# Minibinder designs against HoxL

The target was hydrogenase expression/formation protein HoxL from Cupriavidus necator.

Target sequence: MCIGIPMQVMAIEPGYAVCAGRGERRRVSSALVGDCQQGDWLLVFLDSARERIDALRAHEIDATLDMLQAALLGLDASEAQPRFELPSAMAREDLAVLSNSRDSSSY

Starting binder: HEEIKEEFAKANDYYYRELAELAMKYKKIIKSKKGKGKKKKLKKLQKEIMKTLKENYTMNIILDKELFQ

Predicted structure:
């Protein structure tokens, strides 16, 4: 299951932006947002920039994603410390079983 | 088209607000005293979060098809 994450533009390439956010680096398509520049914040979904957002909005989204991650970590661990995957990479097929995923804790 | 891009932004904003509310409820309950009702409430909230994430993902896929097809 995926949700858009805020990423900041680090470098520009023709048709792409190299972005960083939430401990990740991605080369994302800039086709939908058009001209962007280093330092811009983008909402990224499935390796595509969906919209340009300002820094305040990016921080709000990051805070929300942190709270969601904490909530989902409790799901996998029952009462123990969980090792669940990040929201954008969470295993969709494993929701029905609520048992451990193969390798979700490595994020 | 600009209309589809605006629909995308509006839908994502809606789902982010819903997810934030659910996450805040979860955070409140996890900090309260432990009890049998607590685990059930937390599990229900986790299911609502997962459902909302799935809806957001599905909507993004639909809009993605509208934009690139």
């Amino acid at each position: 299951m995926c949700i858009g994450i805020p990423m900041q533009v680090m470098a520009i390439e023709p048709g792409y932006a190299v972005c960083a956010g939430r401990g990740e680096r991605r080369r994302v398509s800039s086709a939908l947002v058009g001209d962007c520049q280093q330092g811009d914040w983008l909402l990224v979904f499935l390796d595509s920039a969906r919209e340009r957002i300002d820094a305040l909005r990016a921080h709000e989204i990051d805070a929300t994603l942190d709270m969601l991650q904490a909530a989902l970590l409790g799901l996998d661990a029952s009462e123990a410390q969980p090792r669940f995957e990040l929201p954008s990479a969470m295993a969709r097929e494993d929701l029905a079983v609520l048992s451990n995923s193969r390798d979700s804790s490595s994020y | 088209h600009e209309e589809i891009k605006e629909e995308f932004a509006k839908a994502n904003d809606y789902y982010y607000r819903e997810l934030a509310e659910l996450a805040m409820k979860y955070k409140k309950i996890i900090k309260s005293k432990k009890g049998k009702g607590k685990k059930k409430k937390l599990k229900k909230l986790q299911k609502e979060i997962m459902k909302t994430l799935k809806e957001n993902y599905t909507m993004n896929i639909i809009l993605d098809k509208e934009l690139f097809q």

All structures and shifts in binding described here were predicted computationally, and none was confirmed by measurement.

## Design 1

Asp13Glu + Gln46Arg + Lys54Leu left predicted binding about unchanged, so the starting binder remained the current lead. In the binder's first helix, Glu13 lost the salt bridge Asp13 had made with target Arg57. In the second, Arg46 gave up a hydrogen bond to the target's Ala71 backbone and packing against its Leu75, while Leu54 only grazed the target. New contacts, including a salt bridge from binder Lys31 to target Asp76, may have compensated.

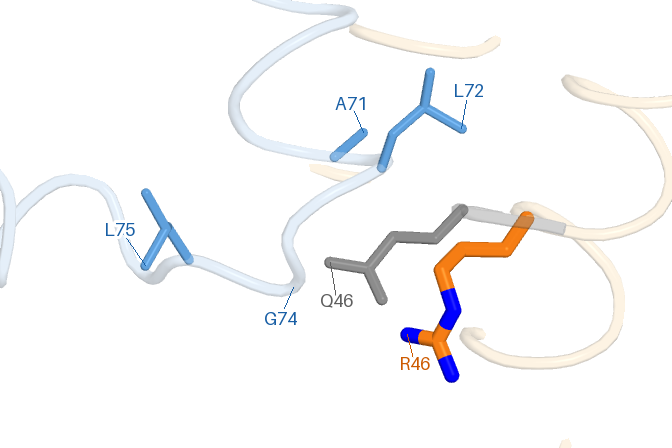
Gln46Arg beside target Ala71, Leu72 and Leu75, with the old side chain gray, the new one orange and target residues blue. Each close-up shows one of several predicted models, with close polar atoms joined by dashes; the text goes by what most predictions agree on, which may be fewer bonds.

## Design 2

Tyr16Trp + Lys43Val + Ile49Trp was predicted to make binding far worse. Binder Tyr16 had rested against target Ile3, Ile61 and Leu65 and hydrogen-bonded to the target's Gly4 backbone. Binder Ile49 had met target Leu68 and Leu72, while Lys43 had no stable partner. The new complex could not be modelled reliably, so crowding by the tryptophans was only a possible explanation.

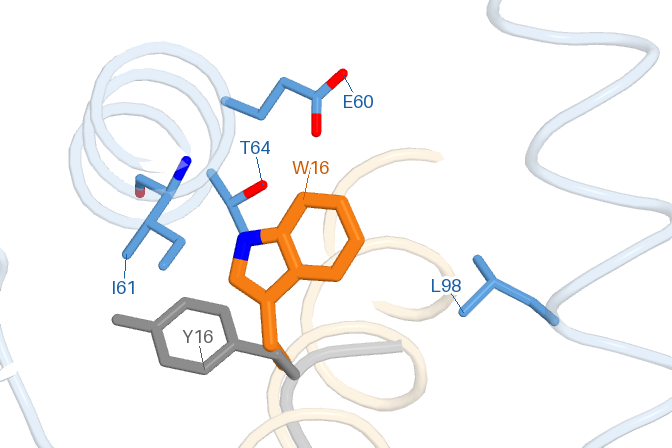
Tyr16Trp near target Glu60, Ile61 and Thr64, with the old binder overlaid on the new pose.

## Design 3

The Tyr16Thr + Asn56Ile + Asn60Leu form performed far worse than the current lead in the predictions. No dependable binding arrangement emerged. Threonine was probably too short to span the binder's Tyr16 site, but the second helix also lost Asn56, which had brushed target Cys2 and Ile3, and Asn60, which had lain against target Phe45.

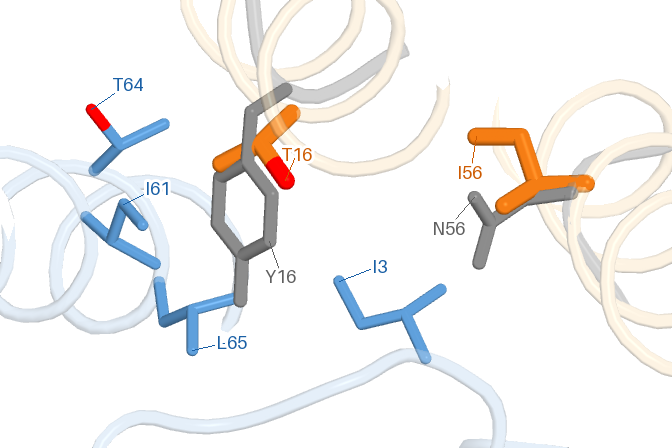
Tyr16Thr + Asn56Ile near target Ile3, Ile61, Thr64 and Leu65, with the old binder overlaid on the new pose.

## Design 4

Lys5Val + Lys43Val + Leu67Tyr was modelled as an improved binder and became the current lead. Binder Val5 and Tyr67 both kept contact with Leu32 in a target loop, although valine lost lysine's hydrogen bond to that residue's backbone. Val43 made no lasting contact. Binder Phe8 now also reached target Leu32, and binder Ala9 met target Glu51. Closer packing here may have helped, but no single change could be credited.

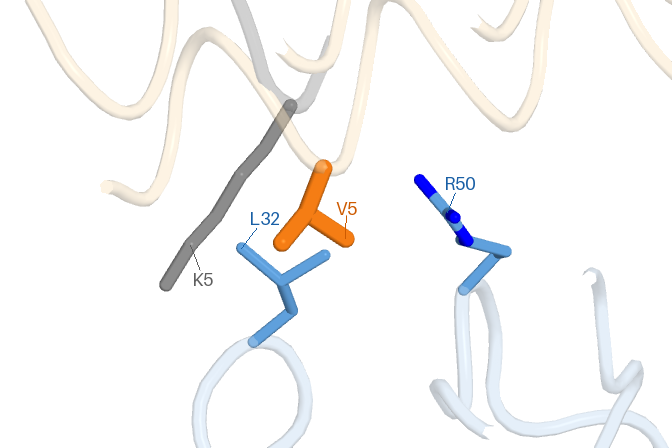
Lys5Val beside target Leu32 and Arg50.

## Design 5

With Phe8Tyr + Leu53Met + Tyr57Gln, predicted binding deteriorated relative to the current lead. Binder Tyr8 kept target Arg50 but left target Leu32, and Gln57 kept target Cys2 but lost the tyrosine's contact with target Phe45. Met53 extended beyond target Ile3 to the target's Met1, Leu72 and Met90. The binder shifted, and the lost packing may have outweighed methionine's wider reach.

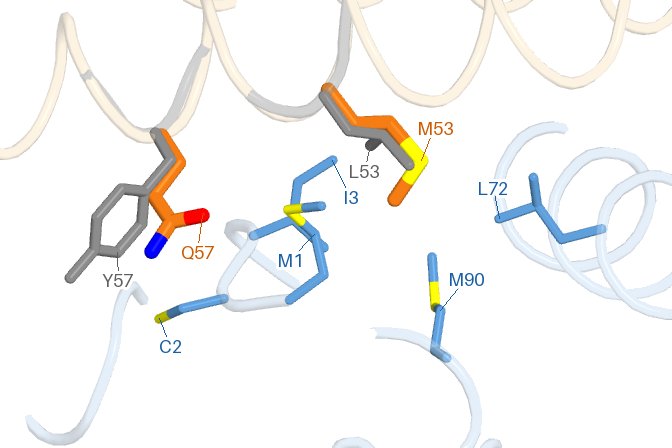
Leu53Met + Tyr57Gln near target Met1, Cys2, Ile3 and Leu72, with the old binder overlaid on the new pose.

## Design 6

Val5Lys + Met24Gln + Tyr57Phe made the binder's computed binding worse. Binder Lys5 still met target Leu32, and Gln24 still met target Met67. Phe57 retained target Cys2 and Phe45 and added target Leu46 and Leu95, while binder Ala9 parted from target Glu51. With most packing preserved or extended, the contacts did not readily explain the decline.

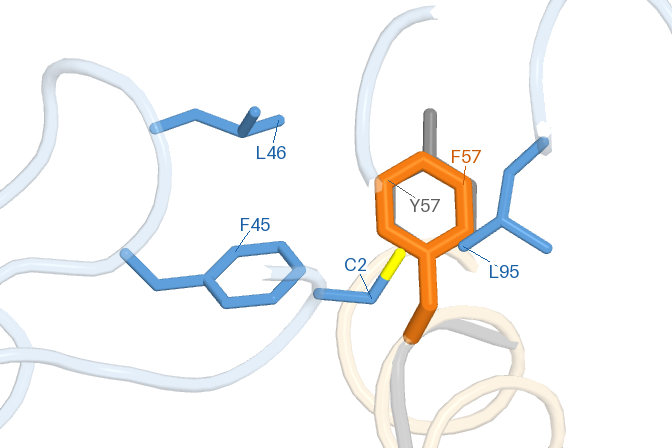
Tyr57Phe near target Cys2, Phe45, Leu46 and Leu95, with the old binder overlaid on the new pose.

## Design 7

The Ile30Phe + Tyr57Gln + Asn60Gln form was predicted to perform slightly better than the current lead, and replaced it. Binder Phe30 reached target Leu75 and Asp76, where the smaller isoleucine had lacked a stable partner. Gln57 lost target Phe45, but Gln60 stayed against that ring. The binder repositioned, gaining hydrogen bonds from its Asn12 to target Glu51 and from its Asn56 to the target's Cys2 backbone. These gains plausibly offset the lost aromatic contact.

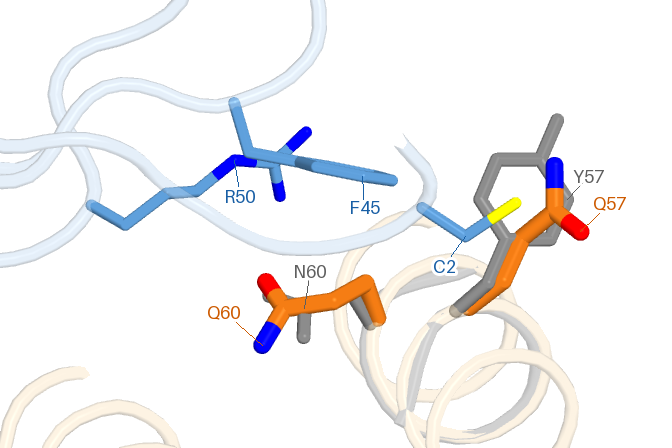
Tyr57Gln + Asn60Gln near target Cys2, Phe45 and Arg50, with the old binder overlaid on the new pose.

## Design 8

Phe8Tyr + Ala9Ile + Asp64Thr behaved as a weaker binder in the predictions. Binder Tyr8 and Ile9 kept their predecessors' partners. Neutral Thr64 offered target Arg50 a hydrogen bond in place of a salt bridge, and the bridge between binder Asp13 and target Arg57 also disappeared. Poorer charge pairing with these arginines was a plausible cause, despite a new bridge from binder Lys31 to target Asp76.

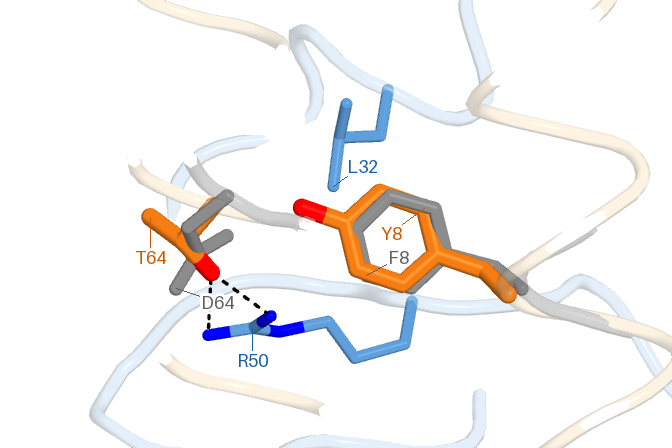
Phe8Tyr + Asp64Thr beside target Leu32 and Arg50.

## Design 9

After Tyr16Trp + Lys34Pro + Asp64Thr, predicted binding deteriorated sharply. Binder Trp16 kept most of tyrosine's hydrophobic partners but lost target Leu43 and the hydrogen bond to target Gly4. Thr64 again reduced the salt bridge with target Arg50 to a hydrogen bond, and binder Asp13 again lost its bridge to target Arg57. Pro34, in the binder's loop, had no stable target contact. The polar losses may have added up.

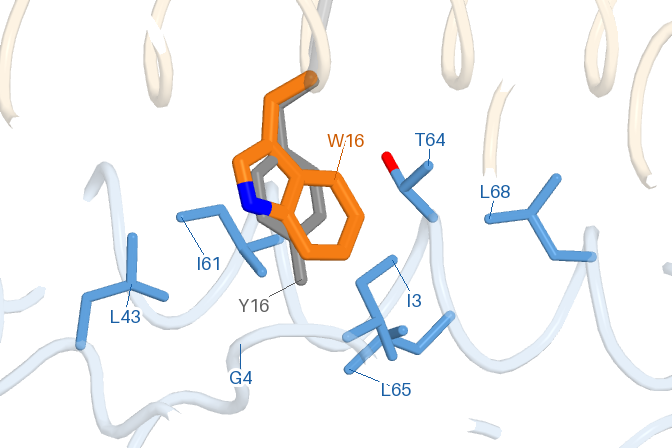
Tyr16Trp near target Ile3, Gly4, Leu43 and Ile61, with the old binder overlaid on the new pose.

## Design 10

Tyr16Met + Lys25Arg + Lys31Arg made little difference to predicted binding and was not carried forward. Binder Met16 held target Ile3, Ile61 and Thr64 but lost target Leu43, Leu65 and the Gly4 hydrogen bond. Neither arginine engaged the target steadily. The binder moved, and new hydrogen bonds from its Tyr26 and Lys39 to the target backbone at Ala71 and Arg102 may have made up the difference.

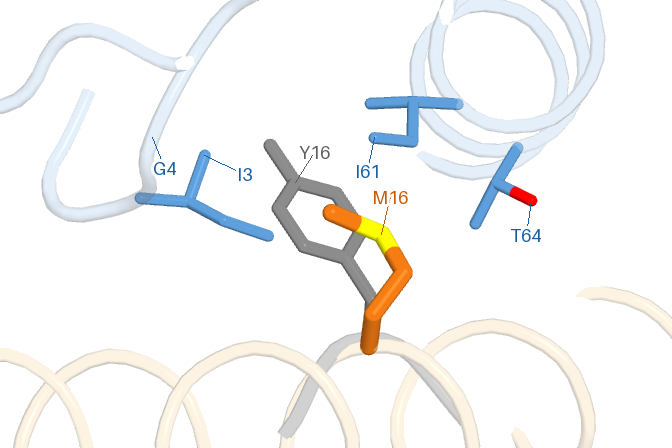
Tyr16Met near target Ile3, Gly4, Ile61 and Thr64, with the old binder overlaid on the new pose.

## Design 11

The Tyr16Phe + Met24Leu + Lys27Gln form was computed to bind worse than the current lead. Lacking the hydroxyl, binder Phe16 could not hydrogen-bond to target Gly4, and it also left target Ile3, Leu43 and Leu65. Leu24 kept target Met67, while Gln27 touched target Ala77 instead of Ser78. The hydroxyl may have helped seat the ring, although its removal was not tested alone.

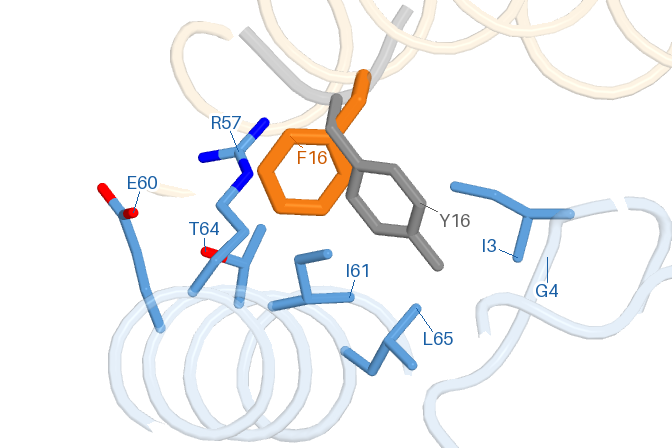
Tyr16Phe among target Ile3, Gly4, Arg57, Ile61 and Thr64.

## Design 12

Asn12Asp + Glu21Tyr + Tyr67Met was predicted to be a severely compromised binder. Its placement on the target was too uncertain to read contacts from. Binder Asn12 had touched target Leu43 and hydrogen-bonded to target Glu51, so aspartate may have introduced repulsion between carboxylates. Binder Glu21 had no regular partner, but replacing Tyr67 beside target Leu32 could also have contributed.

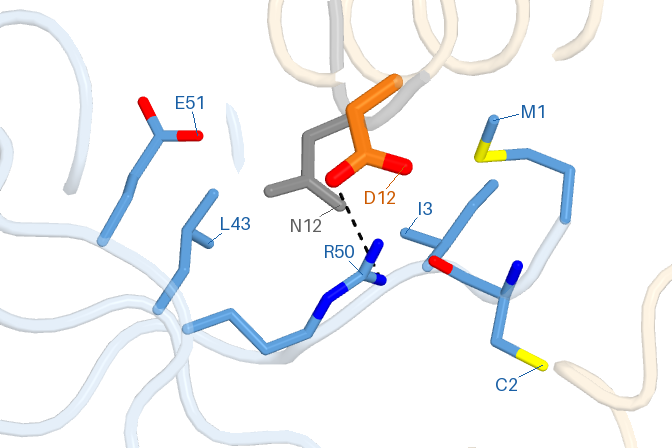
Asn12Asp with target Ile3, Leu43, Arg50 and Glu51.

## Design 13

With Val5His + Phe8Tyr + Leu53Met, predicted binding improved, and this design became the current lead. Binder His5 hydrogen-bonded to the backbone of target Leu32, which valine had by then only skimmed. Tyr8 kept target Leu32 and Arg50. The longer, flexible Met53 retained target Ile3 and traded target Cys2 for Met1, Leu68 and Leu72.

Tyr8, Met53 and Gln57 had fared worse together in design 5. Their value therefore seemed to depend on the rest of the binder, which now included His5, Phe30 and Gln60.

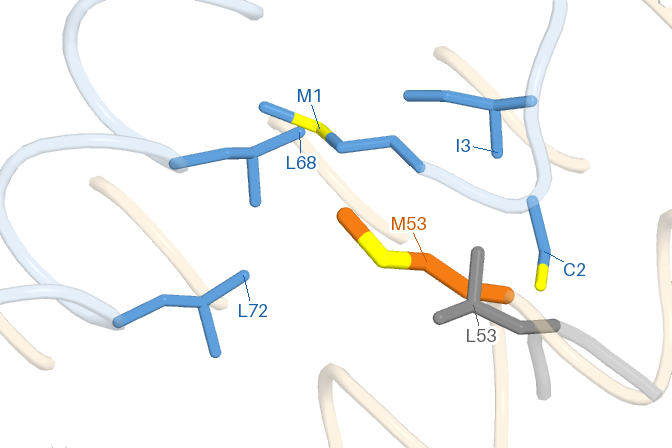
Leu53Met among target Met1, Cys2, Ile3, Leu68 and Leu72.

## Design 14

Ala9Ile + Tyr16Trp + Lys31Arg left modelled binding much the same, and the current lead stayed. Binder Trp16 lost target Leu43 and the Gly4 hydrogen bond but reached target Leu68. Ile9 met target Glu51 more fully than alanine had, and Arg31 formed a salt bridge with target Asp76. Tryptophan thus appeared tolerable in this combination, perhaps because these gains balanced its losses.

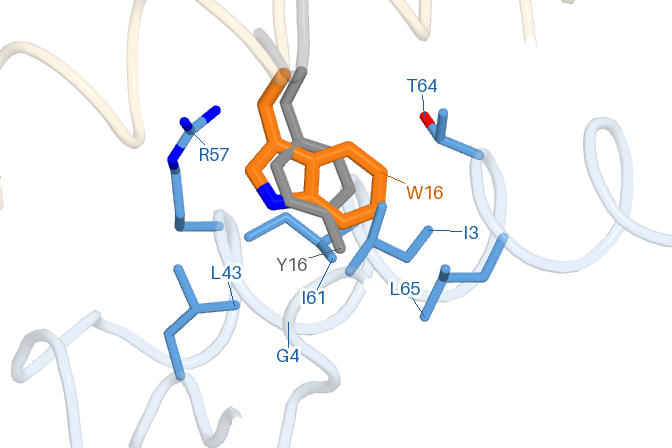
Tyr16Trp among target Ile3, Gly4, Leu43, Ile61 and Leu65.

## Design 15

The Asn12Ile + Tyr16Trp + Phe68Trp form was predicted to perform far worse than the current lead. Binder Ile12 kept target Leu43, but its nonpolar side chain could not hydrogen-bond to target Glu51. Trp16 lost target Gly4, Leu43 and Leu65, and Trp68, near the binder's end, met target Ala31 instead of Leu32. The binder's His5 hydrogen bond and Asp13 salt bridge also went, suggesting widespread disruption.

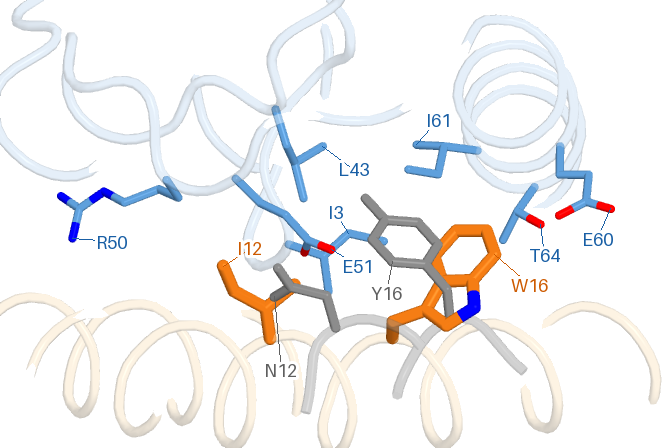
Asn12Ile + Tyr16Trp near target Ile3, Leu43, Arg50, Glu51 and Ile61.

## Design 16

Ala9His + Asn56Leu + Gln60Trp behaved as a much poorer binder in the calculations. Binder Leu56 kept target Ile3 but lost the hydrogen bond to the target's Cys2 backbone. Trp60 spread over target Ile3, Gly4 and Phe45 but lacked glutamine's hydrogen bond to target Arg50. His9 bonded to target Glu51 and Arg57, while binder Asp13 lost its salt bridge and Tyr16 some packing. The larger side chains may have displaced useful interactions.

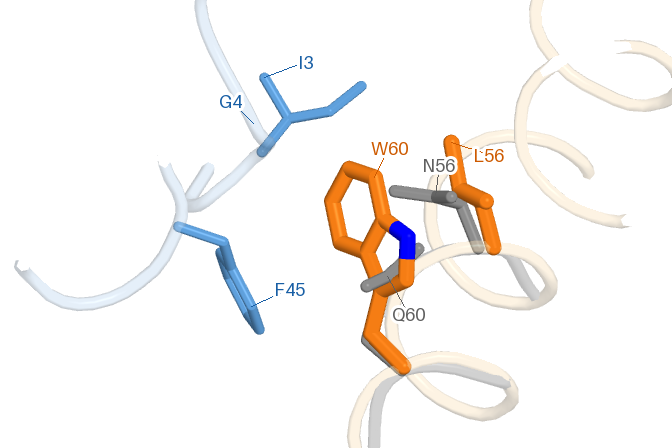
Asn56Leu + Gln60Trp near target Ile3, Gly4 and Phe45, with the old binder overlaid on the new pose.

## Design 17

With His5Lys + Tyr16Leu + Met53Leu, predicted binding fell steeply. Binder Lys5 touched target Leu32 without histidine's hydrogen bond, and Leu53 withdrew to target Cys2 and Ile3. Leu16 kept only target Ile3, Ile61 and Thr64. Methionine had held those same partners in design 10 without an overall penalty, so the contacts at binder position 16 alone did not explain the drop.

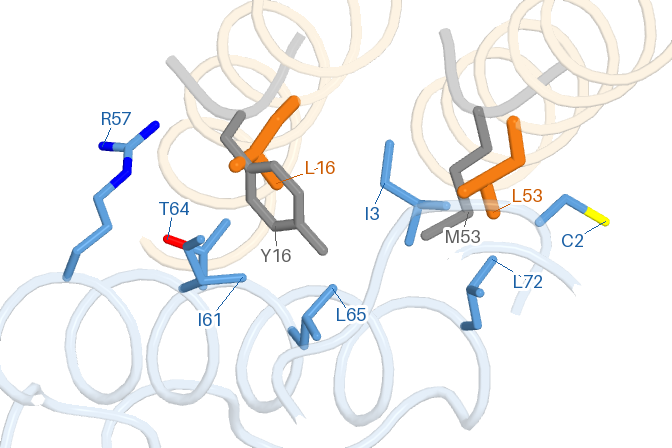
Tyr16Leu + Met53Leu near target Cys2, Ile3, Ile61, Thr64 and Leu72.

## Design 18

Asn12Ser + Tyr16Trp + Lys34Pro was predicted to make binding worse. The binder's smaller Ser12 preserved the hydrogen bond to target Glu51 but no longer reached target Leu43. Trp16 kept tyrosine's packing partners without its bond to target Gly4, and Pro34 had no lasting contact. Binder His5 and Tyr26 also lost hydrogen bonds to the target backbone, which may have contributed.

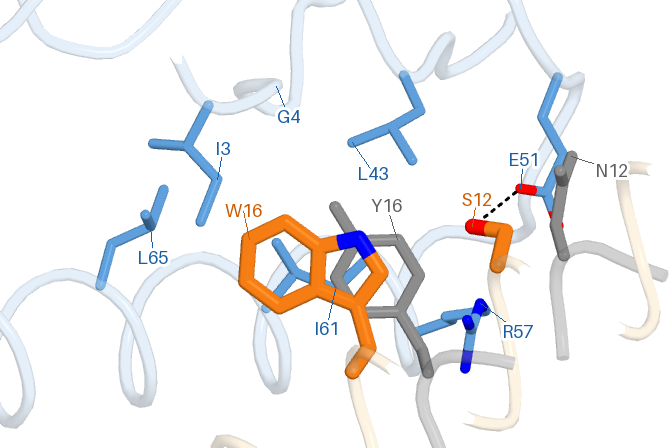
Asn12Ser + Tyr16Trp near target Ile3, Gly4, Leu43 and Glu51.

## Final design

Design 13 was the best overall, with a confidently modelled interface and far better predicted binding than the start. Through designs 4, 7 and 13 it had accumulated Lys5His + Phe8Tyr + Ile30Phe + Lys43Val + Leu53Met + Tyr57Gln + Asn60Gln + Leu67Tyr.

Final sequence: HEEIHEEYAKANDYYYRELAELAMKYKKIFKSKKGKGKKKKLVKLQKEIMKTMKENQTMQIILDKEYFQ

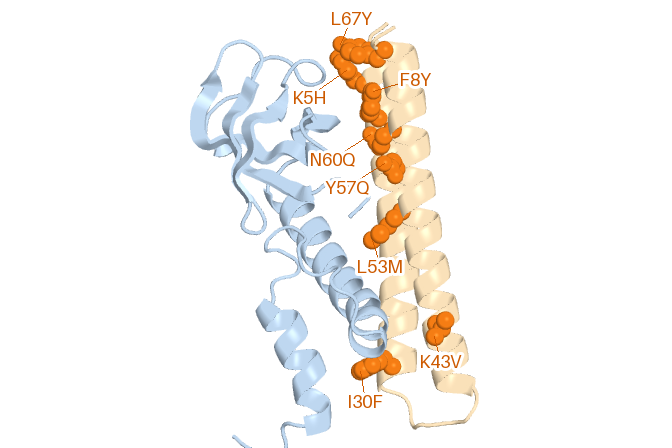
The final complex, with the target pale blue, the binder pale orange and side chains that differ from the start as orange spheres.

## What the predictions favored

Because changes always came in groups, preferences at single positions were inferred. The predictions favored a hydrophobic center built on binder Tyr16, whose ring met target Ile3, Leu43, Ile61, Thr64 and Leu65 and whose hydroxyl suited the target's Gly4 backbone. Binder Leu19, Ala23, Met24, Ile49, Met50 and a flexible Met53 extended this nonpolar surface over target Met67, Leu68 and Leu72. Aromatic residues at binder positions 8, 67 and 68 surrounded target Leu32, with His5 bonding to its backbone.

Around that center, the predictions favored matched polar groups: binder Asp13 and Asp64 opposite target Arg57 and Arg50, and neutral amides at binder positions 12, 56 and 60 for target Glu51, the Cys2 backbone and Arg50, respectively.

They disfavored combinations that placed an acid at binder position 12, removed the charge at 64, or exchanged those amides for hydrophobic side chains. No design that replaced Tyr16 improved on the current lead, although methionine and tryptophan each matched it in one setting. Extra packing generally did not pay when it came at the cost of these hydrogen bonds and salt bridges.